Designing an antibody against the helix-and-loop face of a heavy-metal-associated domain protein

The target is a heavy-metal-associated domain protein, and the binder is an antibody Fv made of a heavy chain (HC) and a light chain (LC). The site poses a problem of charge. Acidic and basic side chains sit close together on a helical surface, beside a loop that offers a glycine, an aromatic ring and a hydroxyl group. A binder has to pair each charge with its opposite, keep like charges apart, and still fit closely against the loop. Structures and binding effects alike are computed from models here, and no experiment has yet tested them.

Target sequence: MTEKTTLVINDMTCNHCVGTVRKAIEDALPGAQVDVDLATHRVSFTGDRSKAEDAIREAGYTPEAA
Starting design, HC followed by LC: VH: QVQLQESGPGLVKPSETLSLTCTVSGGSNPWSRQAWGWIRQPPGKGLEWIGSIDYNRITNYNPSLKSRVTISVDTSKNQFSLKMNSMTAADTAVYYCARAHPKRDPLTGRIIFSEISYWGQGTLVTVSS VL: QSALTQPPSVSGAPGQRVAISCTGSSAIFGAGRSIHWYQQLPRTAPKLLIYGSTSRRSGVPDRFSGSQSGTSASLVITGLQPEDEADYFCQSFDSSLNAYVFGTGTKVTVL

This is the structural model for those sequences.
Amino acid sequence: MTEKTTLVINDMTCNHCVGTVRKAIEDALPGAQVDVDLATHRVSFTGDRSKAEDAIREAGYTPEAA
Amino acid sequence: QVQLQESGPGLVKPSETLSLTCTVSGGSNPWSRQAWGWIRQPPGKGLEWIGSIDYNRITNYNPSLKSRVTISVDTSKNQFSLKMNSMTAADTAVYYCARAHPKRDPLTGRIIFSEISYWGQGTLVTVSS
Amino acid sequence: QSALTQPPSVSGAPGQRVAISCTGSSAIFGAGRSIHWYQQLPRTAPKLLIYGSTSRRSGVPDRFSGSQSGTSASLVITGLQPEDEADYFCQSFDSSLNAYVFGTGTKVTVL
Repeated sequence: MTEKTTLVINDMTCNHCVGTVRKAIEDALPGAQVDVDLATHRVSFTGDRSKAEDAIREAGYTPEAA
Repeated sequence: QVQLQESGPGLVKPSETLSLTCTVSGGSNPWSRQAWGWIRQPPGKGLEWIGSIDYNRITNYNPSLKSRVTISVDTSKNQFSLKMNSMTAADTAVYYCARAHPKRDPLTGRIIFSEISYWGQGTLVTVSS
Repeated sequence: QSALTQPPSVSGAPGQRVAISCTGSSAIFGAGRSIHWYQQLPRTAPKLLIYGSTSRRSGVPDRFSGSQSGTSASLVITGLQPEDEADYFCQSFDSSLNAYVFGTGTKVTVL
């Protein structure tokens, strides 16, 4: 079972934000399993946490540890 | 990758106005959810923040420079600019344009800038009579 | 003075550990602000190493680490390499000045 990392992104507040965050992670981590839950402001993904955090910040969002 | 390049005069006379432009290339949607700023470094000395502009076009200036600094954005040219009036020899420095991560300050609700993720190469501006 | 204060210099032989402190007022540390760290090689622009006090930017070697406690933050370099010879600056936001502030800078010399 591939381990998933969960981050909280409190400034991800709309469906457009979800799309932007998902794309940022997918582009940085090709082949990653990415799940985004807008209601809880959470993203879960497989792969390198540091690359995902950098990509989320590059898109203008602030990820935090869950 | 986002790239930043400063352009402007390398020599300015005392009392005149410095005008610098930073051209932003690479990356997607540079004018959405990003913050942009200017930092300077006198030769052999430390770094000094000059000011910034956020994606809501709210400016924030170093209080010691605020009376003579203006930062603006021209999205049609992919540029942001620094204007600094009344230059003196003390303003001789390398000037960097930069992109900063915008973060909402939980204390004030304002967008404050966190880390500076990209820097231009820097341009030396000499103020000489 | 509202600056973040760093030692002017530290040195170490290749393979050794060096630490750079960054200390400041309660206007920074008491407000819960994060500390960011930059490397500036000679005659080049600074480059982000550590953000949020502890997070390495992607591509930064894991021999660089950051921490924050009380009124102090620290950048540690283990396994010091010749290419680590540079100036290092911390940076944060000073709420009493409503201004972004940089540390005084530390020159790391590799012996």

Residues are numbered sequentially along each chain. The target's helical part of the site contains Ser50, Lys51, Glu53, Asp54, Arg57, Glu58 and Ala59; its loops contribute Asp11, Gly60, Tyr61 and Thr62. In the starting design, HC Arg33 forms a salt bridge with target Asp11, HC Arg99 forms one with target Glu58, and HC Glu115 forms one with target Arg57. HC His101 reaches the loop, while LC Tyr51 and the second light-chain loop (CDR-L2) cover the helix near Asp54. This design is the first template, the design that each mutant is built from and compared with.

The first substitution is HC Tyr118Arg, in the third heavy-chain loop (CDR-H3). Tyr118 hydrogen-bonds to target Glu58 and lies against it. The mutant is predicted to bind better and becomes the template. Arg118 now forms a salt bridge with Glu58, and neighboring HC Arg99 shifts to hydrogen bonds with the backbone of target Arg57 and Glu58. A positive charge facing an acidic residue is the likely benefit.

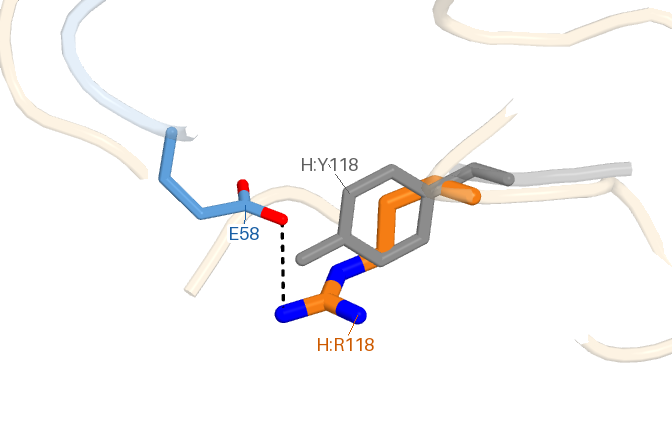
HC Tyr118Arg, with the old side chain in gray, the new one in orange and target Glu58 in blue. Throughout, dashed lines are the polar contacts of just the one model drawn; the discussion ignores those that don't recur across predictions.

Next comes HC Arg99His, also in CDR-H3. In the template, Arg99 hydrogen-bonds to the backbone of target Arg57 and Glu58 and rests against Glu58. The substitution is predicted to weaken binding severely, so the template stands. The model gives no dependable placement for this mutant, and its contacts cannot be read. Histidine is shorter than arginine and usually carries less positive charge, which probably suits this acidic spot poorly.

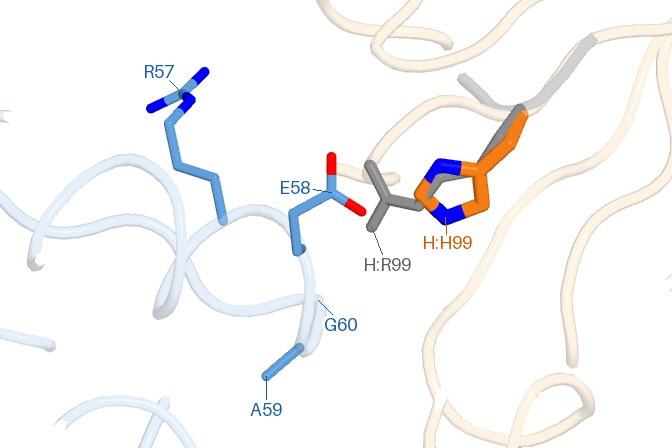
HC Arg99His laid onto the earlier design's pose, with target Arg57, Glu58, Ala59 and Gly60.

HC His101Tyr changes a residue in the middle of the interface. His101 hydrogen-bonds to the backbone of target Arg57 and to Thr62, and it packs against Arg57, Gly60 and Tyr61. The mutant is predicted to bind far worse and is set aside. Its pose is too uncertain to show which contacts survive. The position may need a ring that is both compact and polar, and tyrosine is larger.

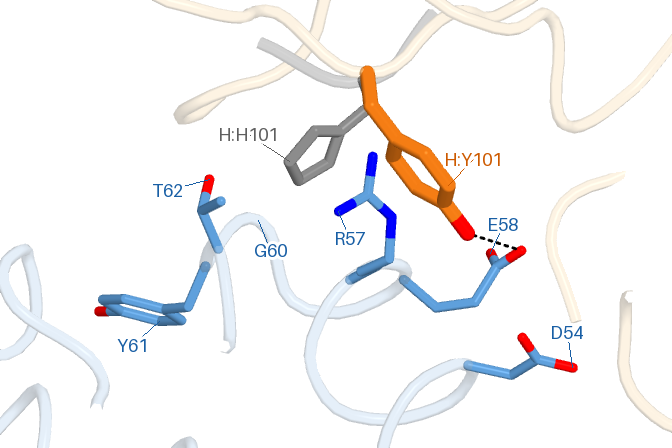
HC His101Tyr, with target Asp54, Arg57, Glu58, Gly60, Tyr61 and Thr62.

HC Ser117Glu alters a small CDR-H3 residue that makes only slight contact with target Glu58. This substitution is expected to hurt binding greatly, and the template does not change. No reliable pose emerges, but glutamate would bring a negative charge toward Glu58, so repulsion is a reasonable inference.

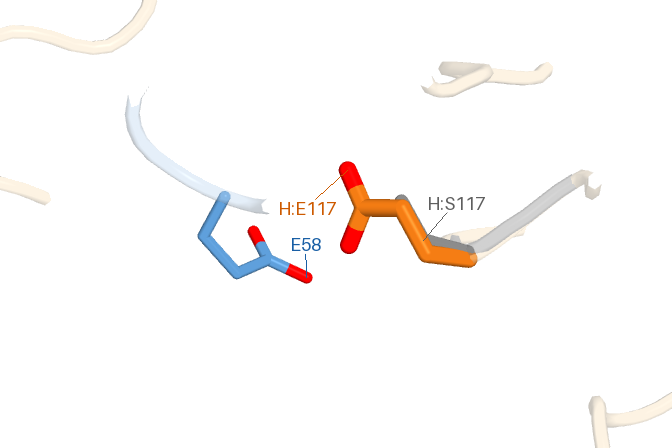
HC Ser117Glu laid onto the earlier design's pose, with target Glu58.

A triple mutant combines HC Glu115Tyr + LC Tyr51Asn + LC Ser58Thr. Glu115 holds a salt bridge with target Arg57, and LC Tyr51, a framework residue, packs on that same arginine. LC Ser58, in CDR-L2, lies against target Ser50, Lys51 and Asp54, and its backbone hydrogen-bonds to Asp54. Together the substitutions are predicted to destabilize the complex badly, and none is kept. Without a trustworthy pose, the loss cannot be assigned to any one of them. Removing the negative charge that faces Arg57 is one plausible contributor.

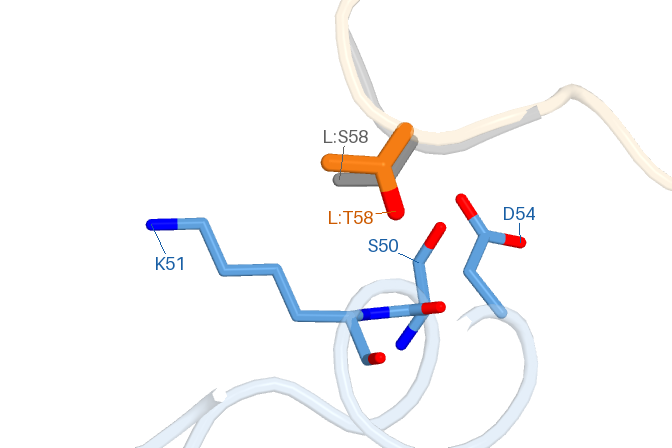
LC Ser58Thr laid onto the earlier design's pose, with target Ser50, Lys51 and Asp54.

The next mutant carries HC Arg99Thr + HC His101Asn + HC Pro102Phe + LC Tyr51Trp. Arg99, His101 and LC Tyr51 have the roles already described, and Pro102 sits at the edge of contact with target Gly60 and Thr62. The combination is predicted to bind much worse, and the template is retained. Again the modeled placement is unreliable. Threonine cannot supply the positive charge of Arg99, which may matter, but four simultaneous changes leave the cause open.

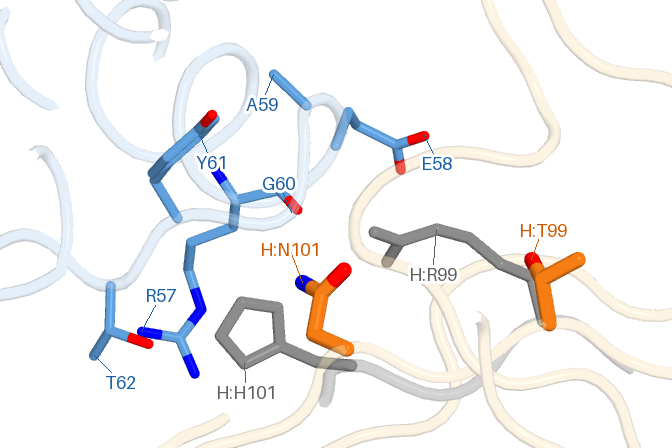
HC Arg99Thr and HC His101Asn laid onto the earlier design's pose, with target Arg57, Glu58, Ala59, Gly60, Tyr61 and Thr62.

HC Ser117Arg returns to the small serine near target Glu58, this time with a positively charged replacement. It is predicted to strengthen binding and is carried forward. Arg117 forms salt bridges with target Asp54 and Glu58, hydrogen-bonds to the backbone of Asp54, and packs on Arg57 and Glu58. It also lies close to the like charge of target Arg57, a cost that the two acidic partners probably outweigh.

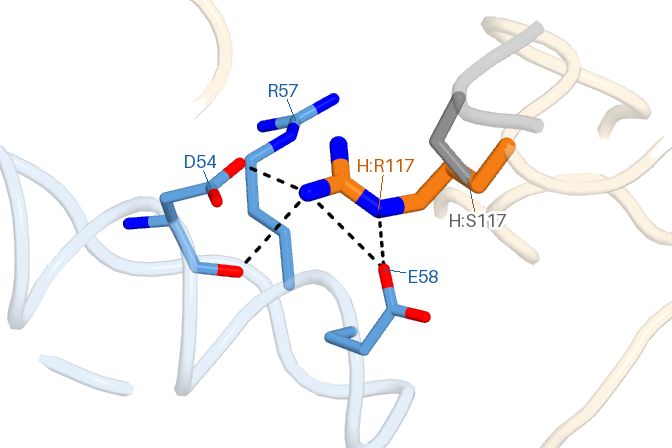
HC Ser117Arg, with target Asp54, Arg57 and Glu58.

Four substitutions follow together: HC Arg104Phe + HC Ile111Tyr + HC Phe113Pro in CDR-H3, and LC Tyr100Leu in the third light-chain loop. None of the original residues holds a steady contact with the target. The mutant is predicted to bind better, and all four changes enter the template. Tyr111 now comes just within reach of target Asp11, while the packing of His101 on Thr62 and of Pro102 on Gly60 is lost. These contacts do not explain the gain, and the four contributions cannot be separated.

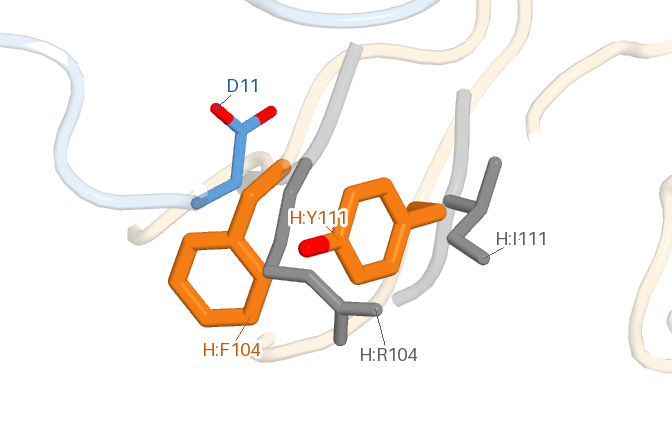
HC Arg104Phe and HC Ile111Tyr, with target Asp11.

HC Thr108Leu also changes a CDR-H3 residue without a steady target contact. Predicted binding is essentially unchanged, and the substitution is not adopted. Leu108 makes no steady contact either, which fits the neutral result.

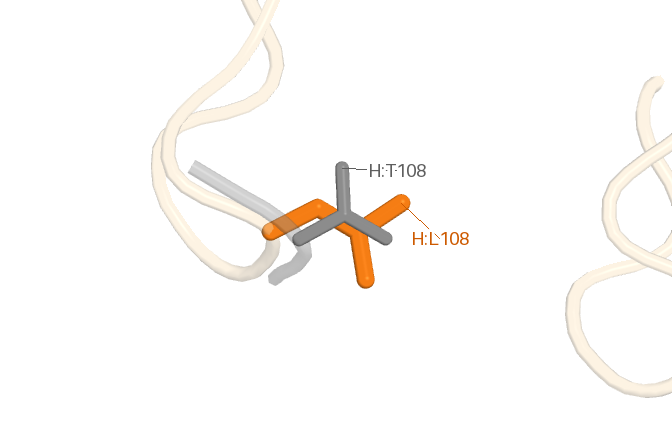
HC Thr108Leu, with no target residue close enough to be drawn.

With HC Arg99Tyr, the residue being replaced forms a salt bridge with target Glu58 and hydrogen-bonds to its backbone. The mutant is predicted to bind far worse, so the template remains in place. Tyr99 keeps the backbone hydrogen bond but loses the salt bridge, and HC Gln34 loses its own hydrogen bond to the Glu58 backbone. The missing positive charge is the likely problem.

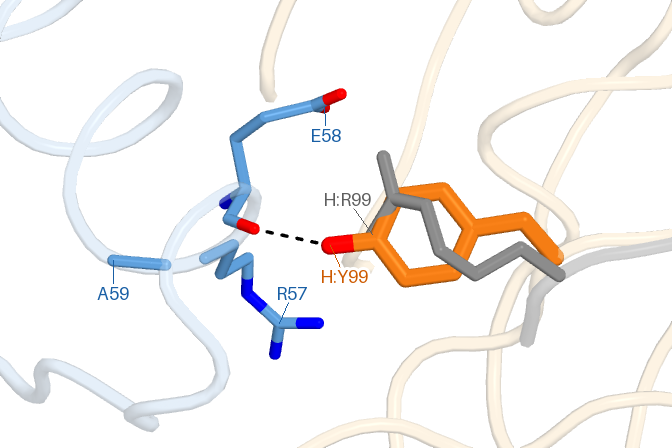
HC Arg99Tyr, with target Arg57, Glu58 and Ala59.

A further mutant joins HC Pro30Leu + HC Trp36Leu, both in the first heavy-chain loop (CDR-H1), to HC Arg99His. Pro30 and Trp36 have no steady target contact, whereas Arg99 has its salt bridge and backbone hydrogen bond at Glu58. The combination is predicted to weaken binding, and it is dropped. His99 makes no steady contact, and the hydrogen bonds from Gln34 to the Glu58 backbone and from Arg117 to the Asp54 backbone disappear. Losing the arginine's charge probably contributes, though the two leucines may also play a part.

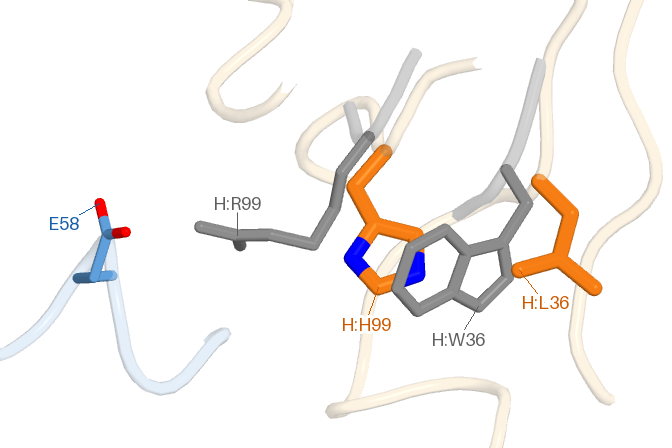
HC Trp36Leu and HC Arg99His, with target Glu58.

HC Arg117Asp + HC Arg118Tyr + LC Ser55Gly touches the acidic patch from both chains. Arg117 bridges target Asp54 and Glu58, Arg118 bridges Glu58, and LC Ser55 only grazes target Glu53. Binding is predicted to be much worse, and the template is kept. The pose cannot be trusted. Two positive charges are gone and a negative one is added beside acidic residues, which plausibly accounts for much of the loss.

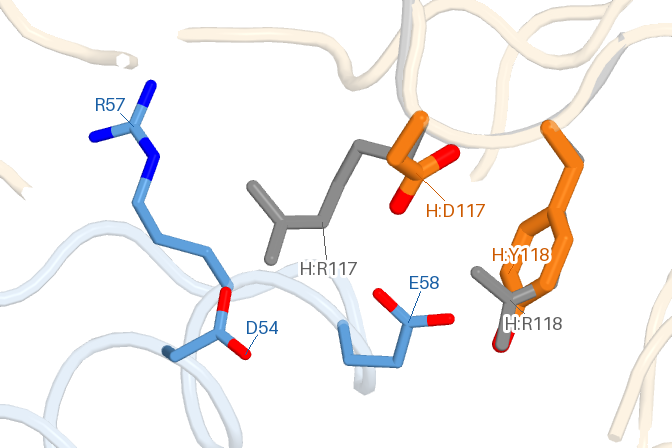
HC Arg117Asp and HC Arg118Tyr laid onto the earlier design's pose, with target Asp54, Arg57 and Glu58.

The next combination is HC Gln34Arg + HC Glu115Pro + HC Arg117Ser + LC Ala31Asn. Gln34 hydrogen-bonds to the Glu58 backbone, Glu115 pairs with target Arg57, Arg117 pairs with Asp54 and Glu58, and LC Ala31 has no steady contact. The mutant is expected to suffer a large loss of binding and is rejected. Its contacts cannot be read with confidence. Proline and serine remove charges that have opposite partners on the target, a likely but unisolated cause.

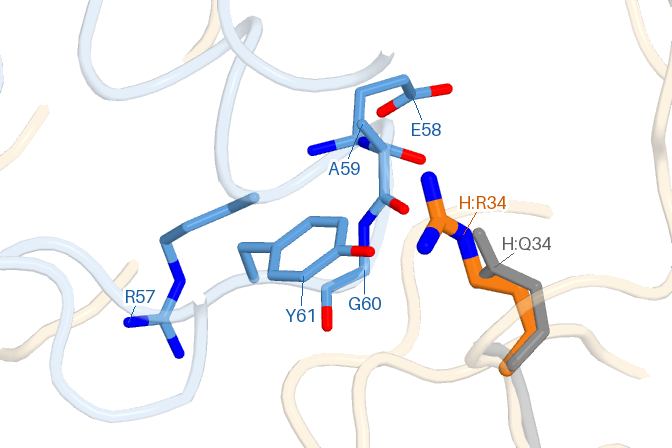
HC Gln34Arg laid onto the earlier design's pose, with target Arg57, Glu58, Ala59, Gly60 and Tyr61.

HC Trp31Phe + HC Tyr55Phe + LC Ser58Thr mixes two residues that lack steady target contact with one that hydrogen-bonds to target Asp54 through both backbone and side chain. The triple mutant is predicted to stabilize the complex, and it becomes the template. Thr58 preserves both hydrogen bonds, Pro102 regains packing on Gly60, and Arg99 gives up its hydrogen bond to the Glu58 backbone. The contacts do not show which substitution helps.

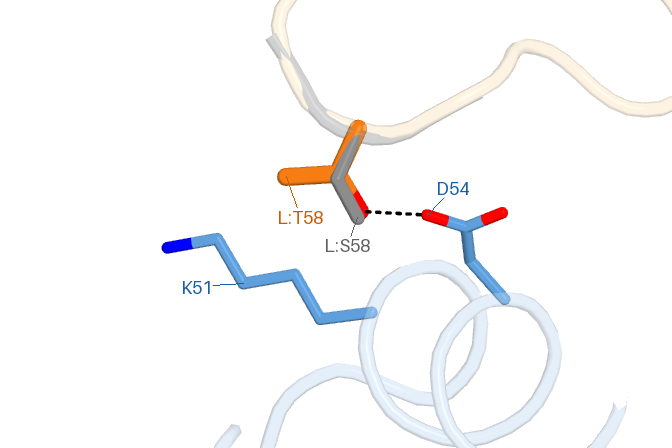
LC Ser58Thr, with target Lys51 and Asp54.

HC Gln34Arg + HC Arg117Asp + LC Gly32Ser + LC Ser55Gly again alters Gln34 and Arg117, with their contacts at Glu58 and Asp54; the two light-chain residues have no steady contact. This mutant is predicted to bind far worse, leaving the template as it is. Arg34 still hydrogen-bonds to the Glu58 backbone, but Asp117 now faces the like charge of Glu58. New contacts from HC Phe104 and HC Tyr111 around target Asp11 do not compensate. Charge repulsion at 117 is the most direct inference.

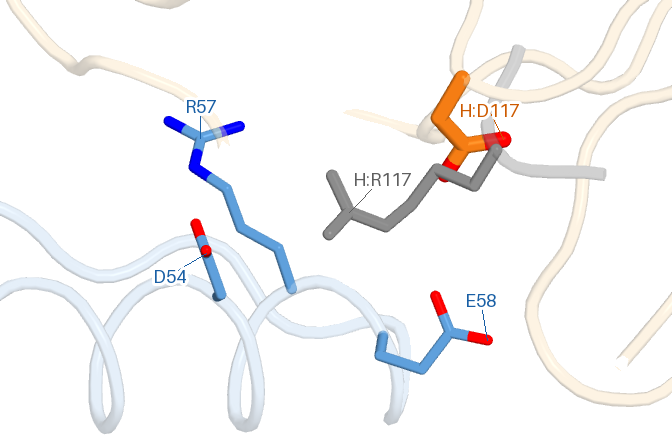
HC Arg117Asp, with target Asp54, Arg57 and Glu58.

HC His101Ile swaps the polar ring at the loop for a greasy side chain. His101 still has its hydrogen bonds to the Arg57 backbone and Thr62, along with its packing on Arg57, Gly60 and Tyr61. The substitution is predicted to weaken binding greatly and is not carried forward. Ile101 packs on Arg57 and Gly60 but cannot replace the hydrogen bonds, the probable reason for the loss.

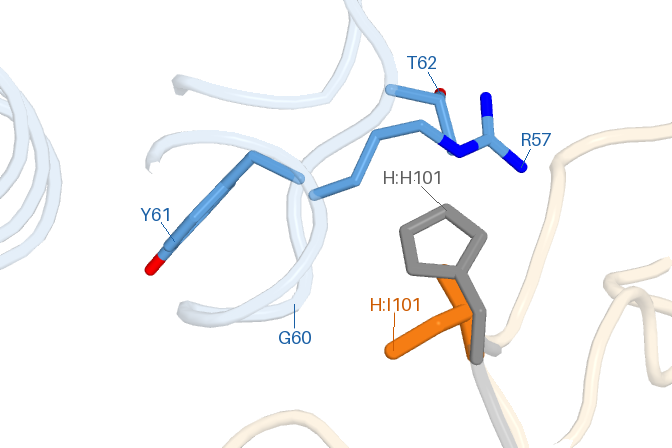
HC His101Ile, with target Arg57, Gly60, Tyr61 and Thr62.

HC Arg33Tyr + HC Tyr111Phe + HC Ser114Ile + LC Tyr51Met spans much of the interface. Arg33 pairs with target Asp11, hydrogen-bonds to the Gly60 backbone and packs on Gly60 and Tyr61. Tyr111 and Ser114 have only marginal contact with Asp11 and Arg57, respectively. LC Tyr51 hydrogen-bonds to the Asp54 backbone and packs on Asp54 and Arg57. Together the changes are predicted to destabilize the complex severely, and the template is unaltered. The pose is unreliable; losing Arg33's charge opposite Asp11 may contribute.

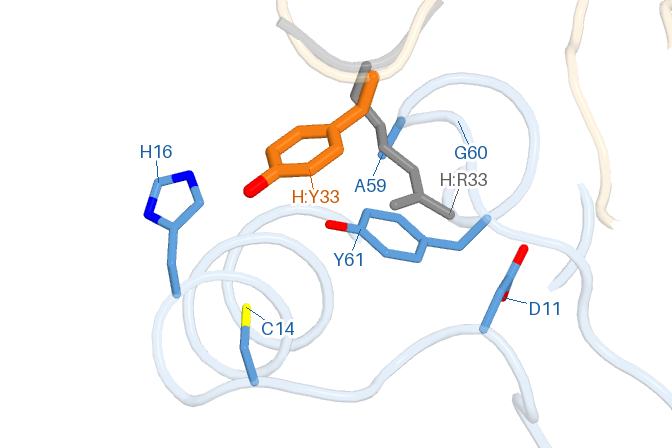
HC Arg33Tyr laid onto the earlier design's pose, with target Asp11, Cys14, His16, Ala59, Gly60 and Tyr61.

HC Arg117Tyr tests the bridging arginine alone. Arg117 has its salt bridges with target Asp54 and Glu58 and its hydrogen bond to the Asp54 backbone. The mutant is predicted to bind much worse, and the substitution is discarded. Tyr117 packs on Glu58 but has no charge to offer either acidic residue, which likely explains the drop. LC Tyr51 and LC Arg57 also lose contacts with Asp54 and Glu58.

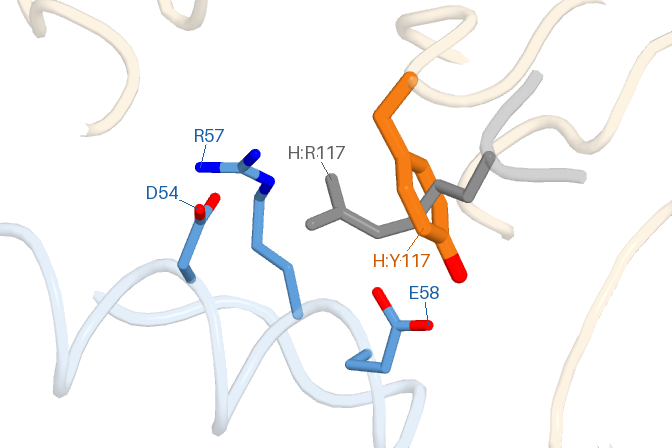
HC Arg117Tyr, with target Asp54, Arg57 and Glu58.

The best design overall is the template created by HC Trp31Phe + HC Tyr55Phe + LC Ser58Thr, which also carries HC Tyr118Arg, HC Ser117Arg and the four-part change at HC 104, 111 and 113 and LC 100. It is predicted to bind far better than the starting design.

Final design, HC followed by LC: VH: QVQLQESGPGLVKPSETLSLTCTVSGGSNPFSRQAWGWIRQPPGKGLEWIGSIDFNRITNYNPSLKSRVTISVDTSKNQFSLKMNSMTAADTAVYYCARAHPKFDPLTGRYIPSEIRRWGQGTLVTVSS VL: QSALTQPPSVSGAPGQRVAISCTGSSAIFGAGRSIHWYQQLPRTAPKLLIYGSTSRRTGVPDRFSGSQSGTSASLVITGLQPEDEADYFCQSFDSSLNALVFGTGTKVTVL

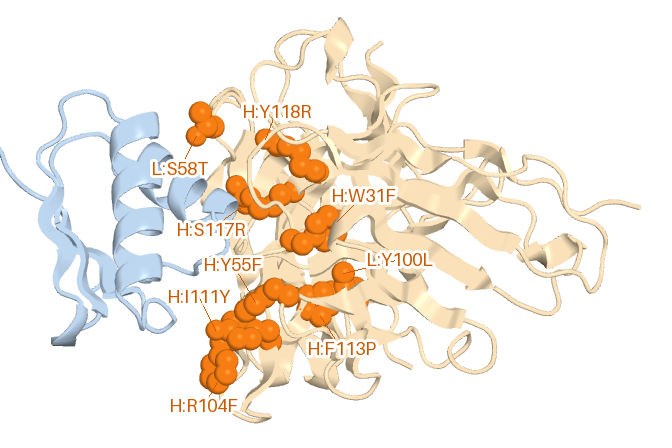
The whole final complex, with the target in pale blue, the binder in pale orange and the side chains that differ from the start as orange spheres.

What this target wants, according to the predictions, is positive charge placed against Asp54 and Glu58. HC 117 is the clearest case: arginine is favored over serine and tyrosine in single substitutions, and acidic residues there should be avoided. HC 99 also favors arginine, since histidine and tyrosine each fare far worse alone. Arginine at HC 118 improves on tyrosine. At HC 101, the predictions favor histidine, whose polar ring serves both the Arg57 backbone and the Gly60–Thr62 loop; tyrosine and isoleucine both lose heavily.

Other positions deserve more cautious advice. Keeping HC Arg33 opposite Asp11, HC Glu115 opposite Arg57, and LC Tyr51 beside Asp54 and Arg57 makes chemical sense, but their replacements were tested only in combinations. The same doubt applies to HC Gln34, where arginine appears only in mutants that lose binding. LC 58 accepts threonine in the best design, with its hydrogen bonds to Asp54 intact. Residues away from the contact surface can also matter, as the combined changes suggest, though the contacts do not reveal why.